Student: The target is a dinitrogenase iron-molybdenum cofactor biosynthesis domain-containing protein from the TACK group: MQNSILGVSVLKKPCRVLIPSYEPGTLDSKIYPHWKDAEVFVQVEFDDNRIYEVKKHKLSSDDLIINIVKRENIAYVITYSLSIRALELLQKAGVKVLSPLEAVSTVGEAIDKFRKCDLAVVKLNKTPMSTIEELCSP

The starting minibinder is: NIEDLSEEEIKEIVEYLRKNREIILRIIEAAGGDDDYIILPVKTKKEIYVLPFNIDFLIKLLQ

Computed backbone of the complex, before any changes:
Amino acid sequence: MQNSILGVSVLKKPCRVLIPSYEPGTLDSKIYPHWKDAEVFVQVEFDDNRIYEVKKHKLSSDDLIINIVKRENIAYVITYSLSIRALELLQKAGVKVLSPLEAVSTVGEAIDKFRKCDLAVVKLNKTPMSTIEELCSP
Amino acid sequence: NIEDLSEEEIKEIVEYLRKNREIILRIIEAAGGDDDYIILPVKTKKEIYVLPFNIDFLIKLLQ
Repeated sequence: MQNSILGVSVLKKPCRVLIPSYEPGTLDSKIYPHWKDAEVFVQVEFDDNRIYEVKKHKLSSDDLIINIVKRENIAYVITYSLSIRALELLQKAGVKVLSPLEAVSTVGEAIDKFRKCDLAVVKLNKTPMSTIEELCSP
Repeated sequence: NIEDLSEEEIKEIVEYLRKNREIILRIIEAAGGDDDYIILPVKTKKEIYVLPFNIDFLIKLLQ
């Protein structure tokens, strides 16, 4: 009974996500649309039921966000857009990248979408870019 | 899967990009010219794709 009692509460493993954001860098702040040049980066630690911590990182020009990602054990990044190089760096660090498909979302809304599995996984697979360029060429 | 996109879906993707011109141009500005591609979600009637786009192409498309 004692070991099963320890499992009675549904323990959820908290995860840490990092989200590019506008000031002031709270749950109500809007998500900055691109992974680069965000005013702040908001770190949220949470599980299915609770938010444990919200803190922000404001980077100077010499700071590398990837160092924060590694130092803080960030599991996921939520960003609307990013470069291919940024995606490669995050993937090498073991970080999954998720996109909120709507153009404007708050940090809190992104966490809600994460809990509902309503974020798109960003991966480089196949691209129709050459076909789109051909159709749009003069 | 370039062959999985119909000509109609490609037109819908282009229209989606033009409809969201303002935010996409803002994203291009934020990228700062150091990258050749940005990754954007795009929406068609059938499905949502997360695709890389050449920045110079987007600028020409959206000017």

What does the site look like?

Tutor: It is mostly target loops, including Y32 to D37, Y80 to S83, P100 to L101 and A120 to L124. Helices contribute residues such as I84, I132 and L135. The starting binder has no reliable placement. Every structure and binding effect here is computed, not measured.

Student: Summarise what D4G+I27M does to binding.

Tutor: Predicted binding is enhanced, and this becomes the running best. The binder now has a defined pose, with M27 on its first helix resting against target P33, Y80 and S81. Loop residue G4 makes no lasting contact. Flexible methionine may fit that patch well, though the two mutations cannot be separated.

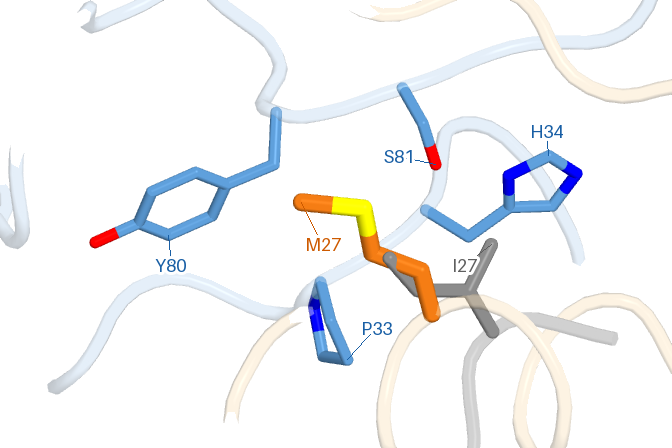
I27M beside target P33, H34, Y80 and S81, with the old side chain gray, the new one orange and target residues blue. Each close-up shows one of several predicted models, with close polar atoms joined by dashes; the text follows the consensus of the predictions, so the two can differ.

Student: If I23L+Y37D goes in, what happens?

Tutor: Predicted binding increases greatly, so both carry forward. Binder residue 23 touches target Y80 either way. On the first strand, Y37 lay against target I84 and M129, while aspartate gives up M129 and hydrogen-bonds to the I84 backbone. Binder D35 also gains a hydrogen bond to target H34. These bonds may help, but neither mutation is tested alone.

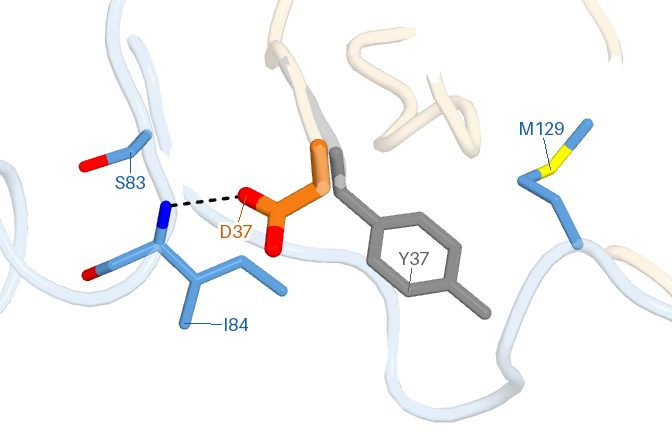
Y37D with target S83, I84 and M129.

Student: Is V14Y+L23K worth synthesizing for tighter binding?

Tutor: No, it is predicted to bind worse. These helix positions lose their contacts with target C136 and Y80, respectively, and binder Y16 loses its hydrogen bond to the target L101 backbone. Tyrosine may be too bulky, or lysine too polar to replace leucine.

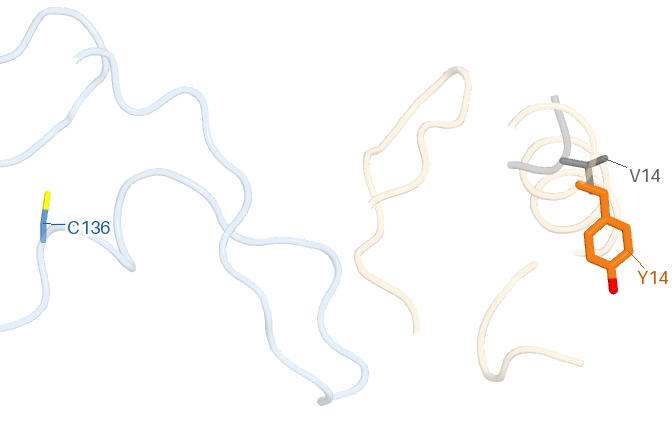
V14Y with target C136.

Student: Is L51F+P52T predicted to bind more strongly?

Tutor: No, more weakly. On the second strand, F51 reaches target P128, where leucine had no stable contact. Binder P52 touched target I84, L124 and M129, while threonine keeps only I84. Either mutation could be responsible.

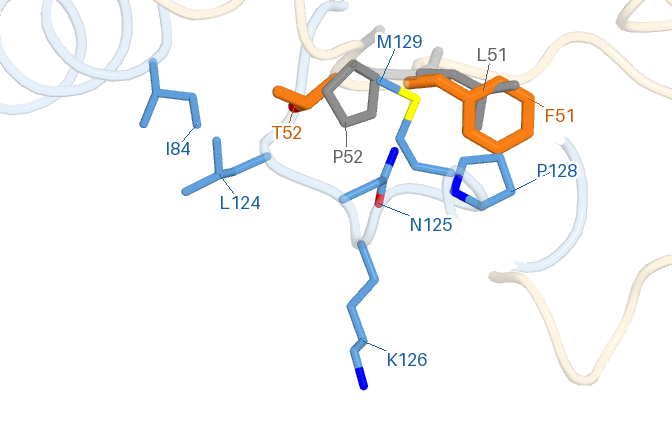
L51F+P52T with target I84, L124, N125, K126, P128 and M129.

Student: What is the consequence of P52A alone?

Tutor: Enhanced predicted binding, making it the running best. Alanine also keeps only target I84, so shedding L124 and M129 need not hurt. Binder F57 gains contact with target I132. Perhaps a small residue without proline's backbone constraint lets the strand settle better.

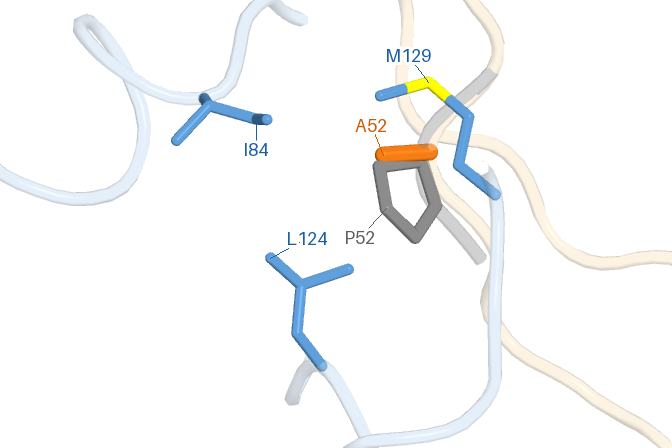
P52A with target I84, L124 and M129.

Student: What happens with I10V+I39G?

Tutor: Predicted binding drops sharply, and no reliable pose remains. Binder I10 on the helix touched target L135. Binder I39 paired its backbone with target L82 and nestled among L82, S83, I84, L87 and L124. Glycine removes that side chain and favors strands poorly, making it the likelier culprit, though that is unproven.

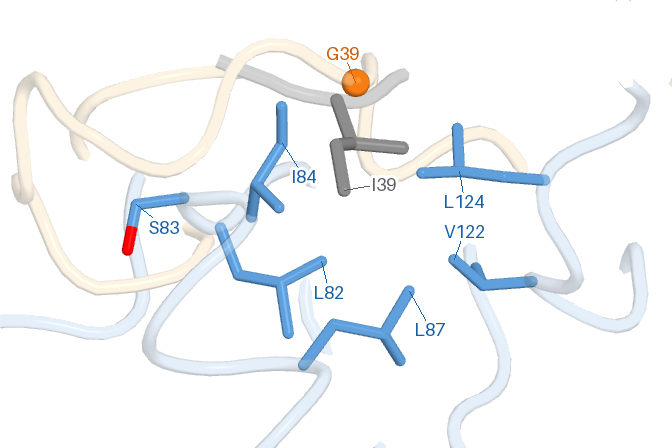
I39G laid onto the earlier design's pose, with target L82, S83, I84, L87, V122 and L124.

Student: Would Y49F+F53K be worth making?

Tutor: No, it is expected to bind far worse. On the second strand, Y49 grazed target N125, whereas F49 lies against A120, V121 and V122. Binder F53 brushed target M129 and I132, and lysine brushes only M129. The pose moves, and binder P41, I48 and V50 lose contacts with target A120, L101 and V122, which may outweigh the gains.

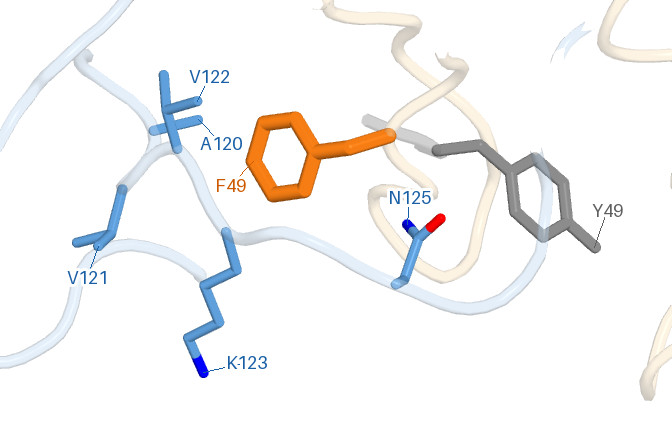
Y49F with target A120, V121, V122, K123 and N125.

Student: Does A31V+D34A bind more strongly in the predictions?

Tutor: No, far more weakly, with no dependable pose. Binder A31 on the helix just grazed target H34 and K36. Loop residue D34 formed a salt bridge with target K36, despite sitting near the like-charged target D37. Losing that bridge or crowding position 31 could explain it.

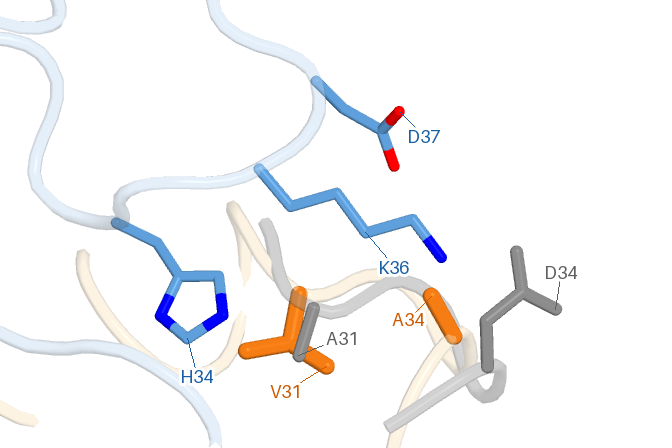
A31V+D34A with target H34, K36 and D37.

Student: Sum up the effect of A31N by itself.

Tutor: Greatly reduced predicted binding. Asparagine presses on target H34 more than alanine did. Binder D35 trades its H34 hydrogen bond for target S83 and R85, and binder D37 loses its bond to the target I84 backbone. Extra bulk here seems to disturb the neighboring polar contacts.

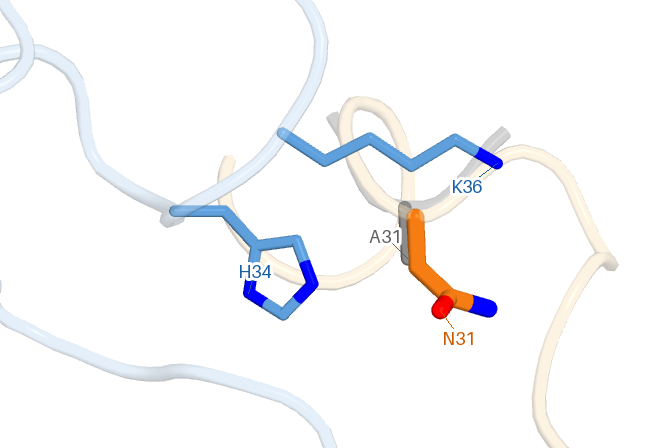
A31N with target H34 and K36.

Student: And if V14F+A31R is introduced?

Tutor: Predicted binding decreases steeply. Binder V14 only skimmed target C136, while phenylalanine rests on I132 and C136. R31 leans on target H34, and binder D35 and I38 lose their contacts with that histidine. This fits crowding at 31, though F14 may share the blame.

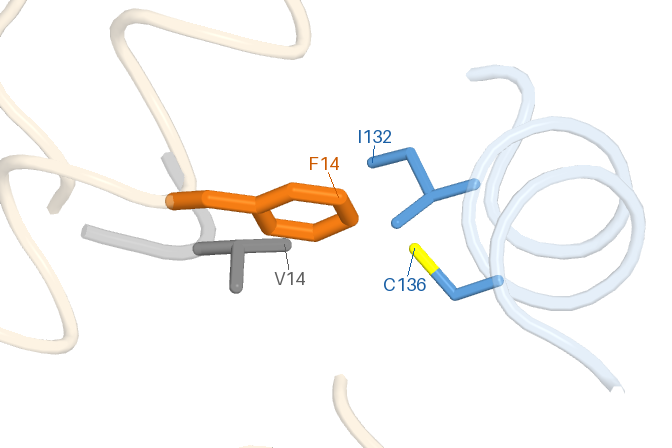
V14F with target I132 and C136.

Student: Is D35E+I38Q a candidate for synthesis?

Tutor: No, its modelled binding is much worse. Binder D35 bonded to target H34 and touched S83, but the longer glutamate holds neither. On the strand, Q38 still touches H34 as isoleucine did, while binder R26 and M27 lose target P33. Charge alone seems insufficient at 35, although polar glutamine may also hurt.

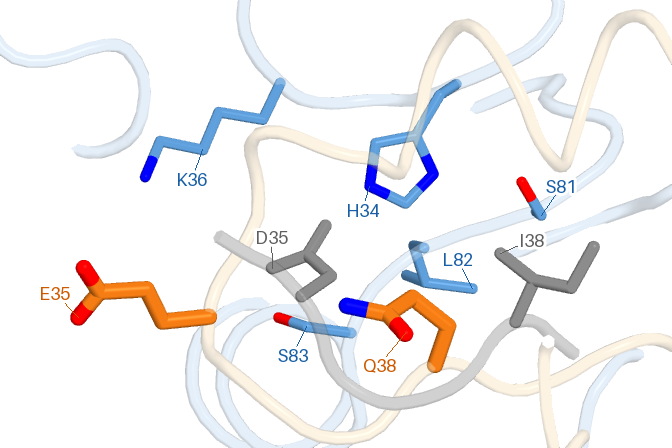
D35E+I38Q with target H34, K36, S81, L82 and S83.

Student: Is M27V predicted to bind more tightly?

Tutor: No, much more weakly. Valine keeps methionine's target partners P33, Y80 and S81 and adds H34, but binder R26 loses target P33 and binder P41 loses target A120. A short, branched side chain may seat the helix differently. The starting isoleucine was branched too.

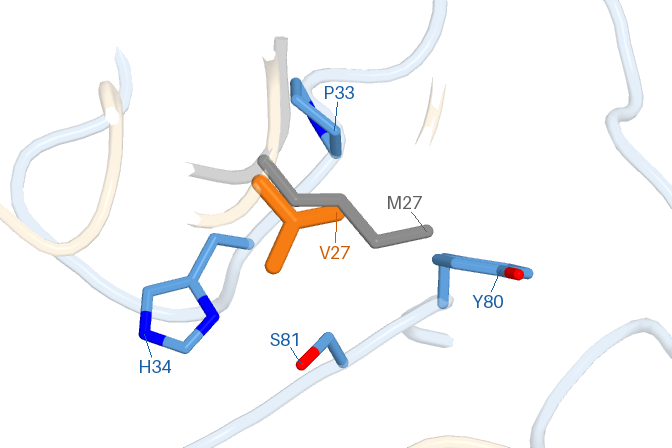
M27V with target P33, H34, Y80 and S81.

Student: How would you summarise I48E?

Tutor: Strongly reduced predicted binding. This second-strand position touches target L101 before and after, so the contacts alone explain little. Placing a charge against leucine is probably costly.

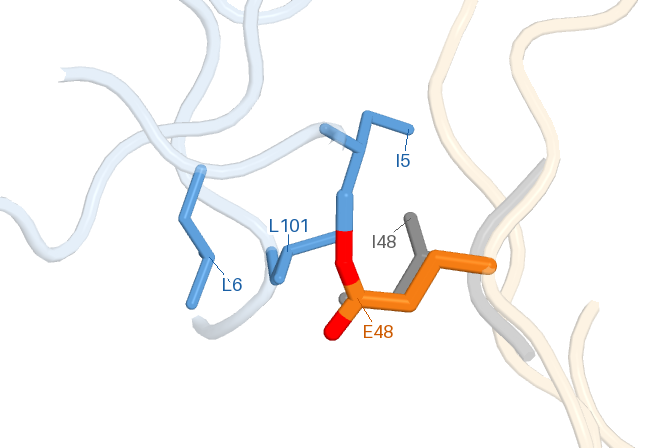
I48E with target I5, L6 and L101.

Student: What happens to binding with N54M?

Tutor: It is predicted to fall sharply, and the pose becomes uncertain. Binder N54 on the second strand only brushed target M129 and E133, which hardly accounts for that. It may support the binder's own shape.

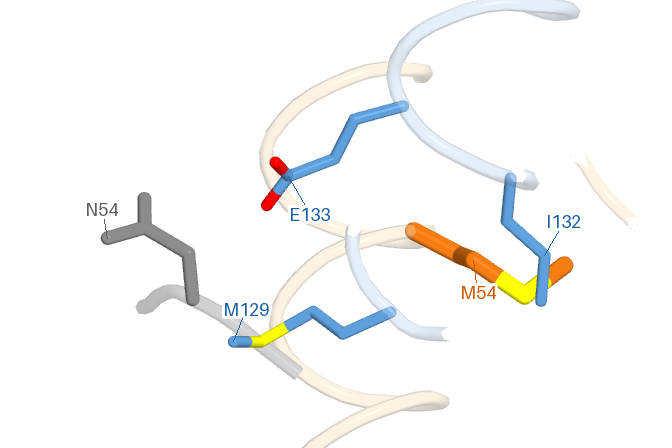
N54M laid onto the earlier design's pose, with target M129, I132 and E133.

Student: Is I13V+P41F worth synthesizing?

Tutor: No, it is predicted to bind far worse and has no trustworthy pose. Binder I13 on the helix touched target I132, and P41 on the first strand sat against target S99, L101 and A120. Phenylalanine may not fit there, though shortening residue 13 could contribute.

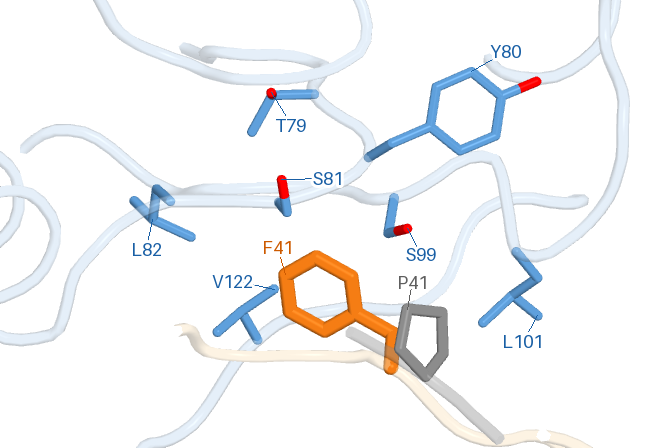
P41F with target T79, Y80, S81, L82, S99, L101 and V122.

Student: Is I39V+Y49R predicted to bind more strongly?

Tutor: Yes, and it becomes the running best. V39 keeps the backbone bond to target L82 and contacts with I84 and L124, shedding the packing against L82, S83 and L87. R49 has no consistent contact, where tyrosine grazed target N125. Valine suits strands, but the contacts do not explain the gain or assign it to either mutation.

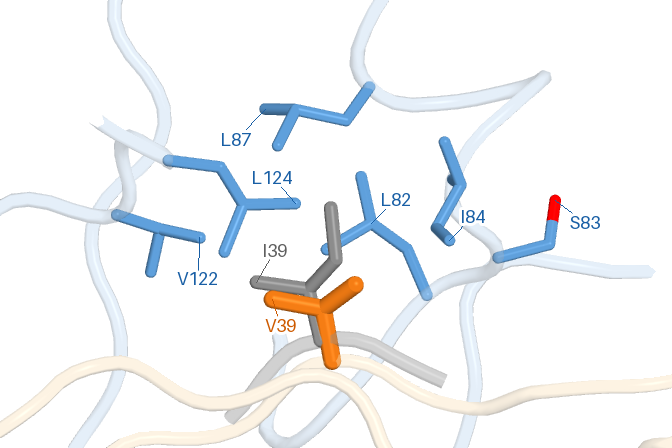
I39V with target L82, S83, I84, L87, V122 and L124.

Student: Which design is best overall?

Tutor: That one, carrying D4G+I23L+I27M+Y37D+I39V+Y49R+P52A. Its interface is confidently modelled, and its predicted binding is far better than the start's: NIEGLSEEEIKEIVEYLRKNRELILRMIEAAGGDDDDIVLPVKTKKEIRVLAFNIDFLIKLLQ

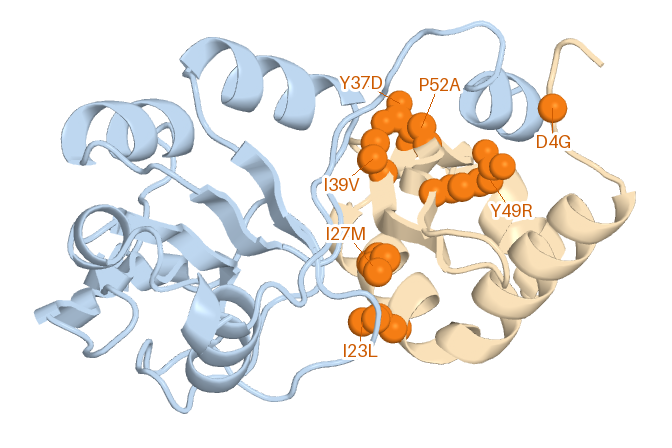
The final complex, with the target pale blue, the binder pale orange and side chains that differ from the start as orange spheres.

Student: So what does this target want from a binder?

Tutor: The predictions favor a strand that pairs with target L82, with a branched hydrophobic residue at binder 39. They favor short aspartates at binder 34, 35 and 37, meeting target K36, H34 and the I84 backbone. Around these sit nonpolar binder contacts: L23 on target Y80, M27 on P33, Y80 and S81, P41 and I48 on L101, and a small A52 on I84.

They disfavor enlarging binder A31, valine at 27, glutamate at 48 and methionine at 54. Evidence from paired mutations also cautions against glycine at 39 and aromatics at 14 or 41. Added contacts often accompany weaker predicted binding, so preserving the fit appears to matter more than touching more of the target.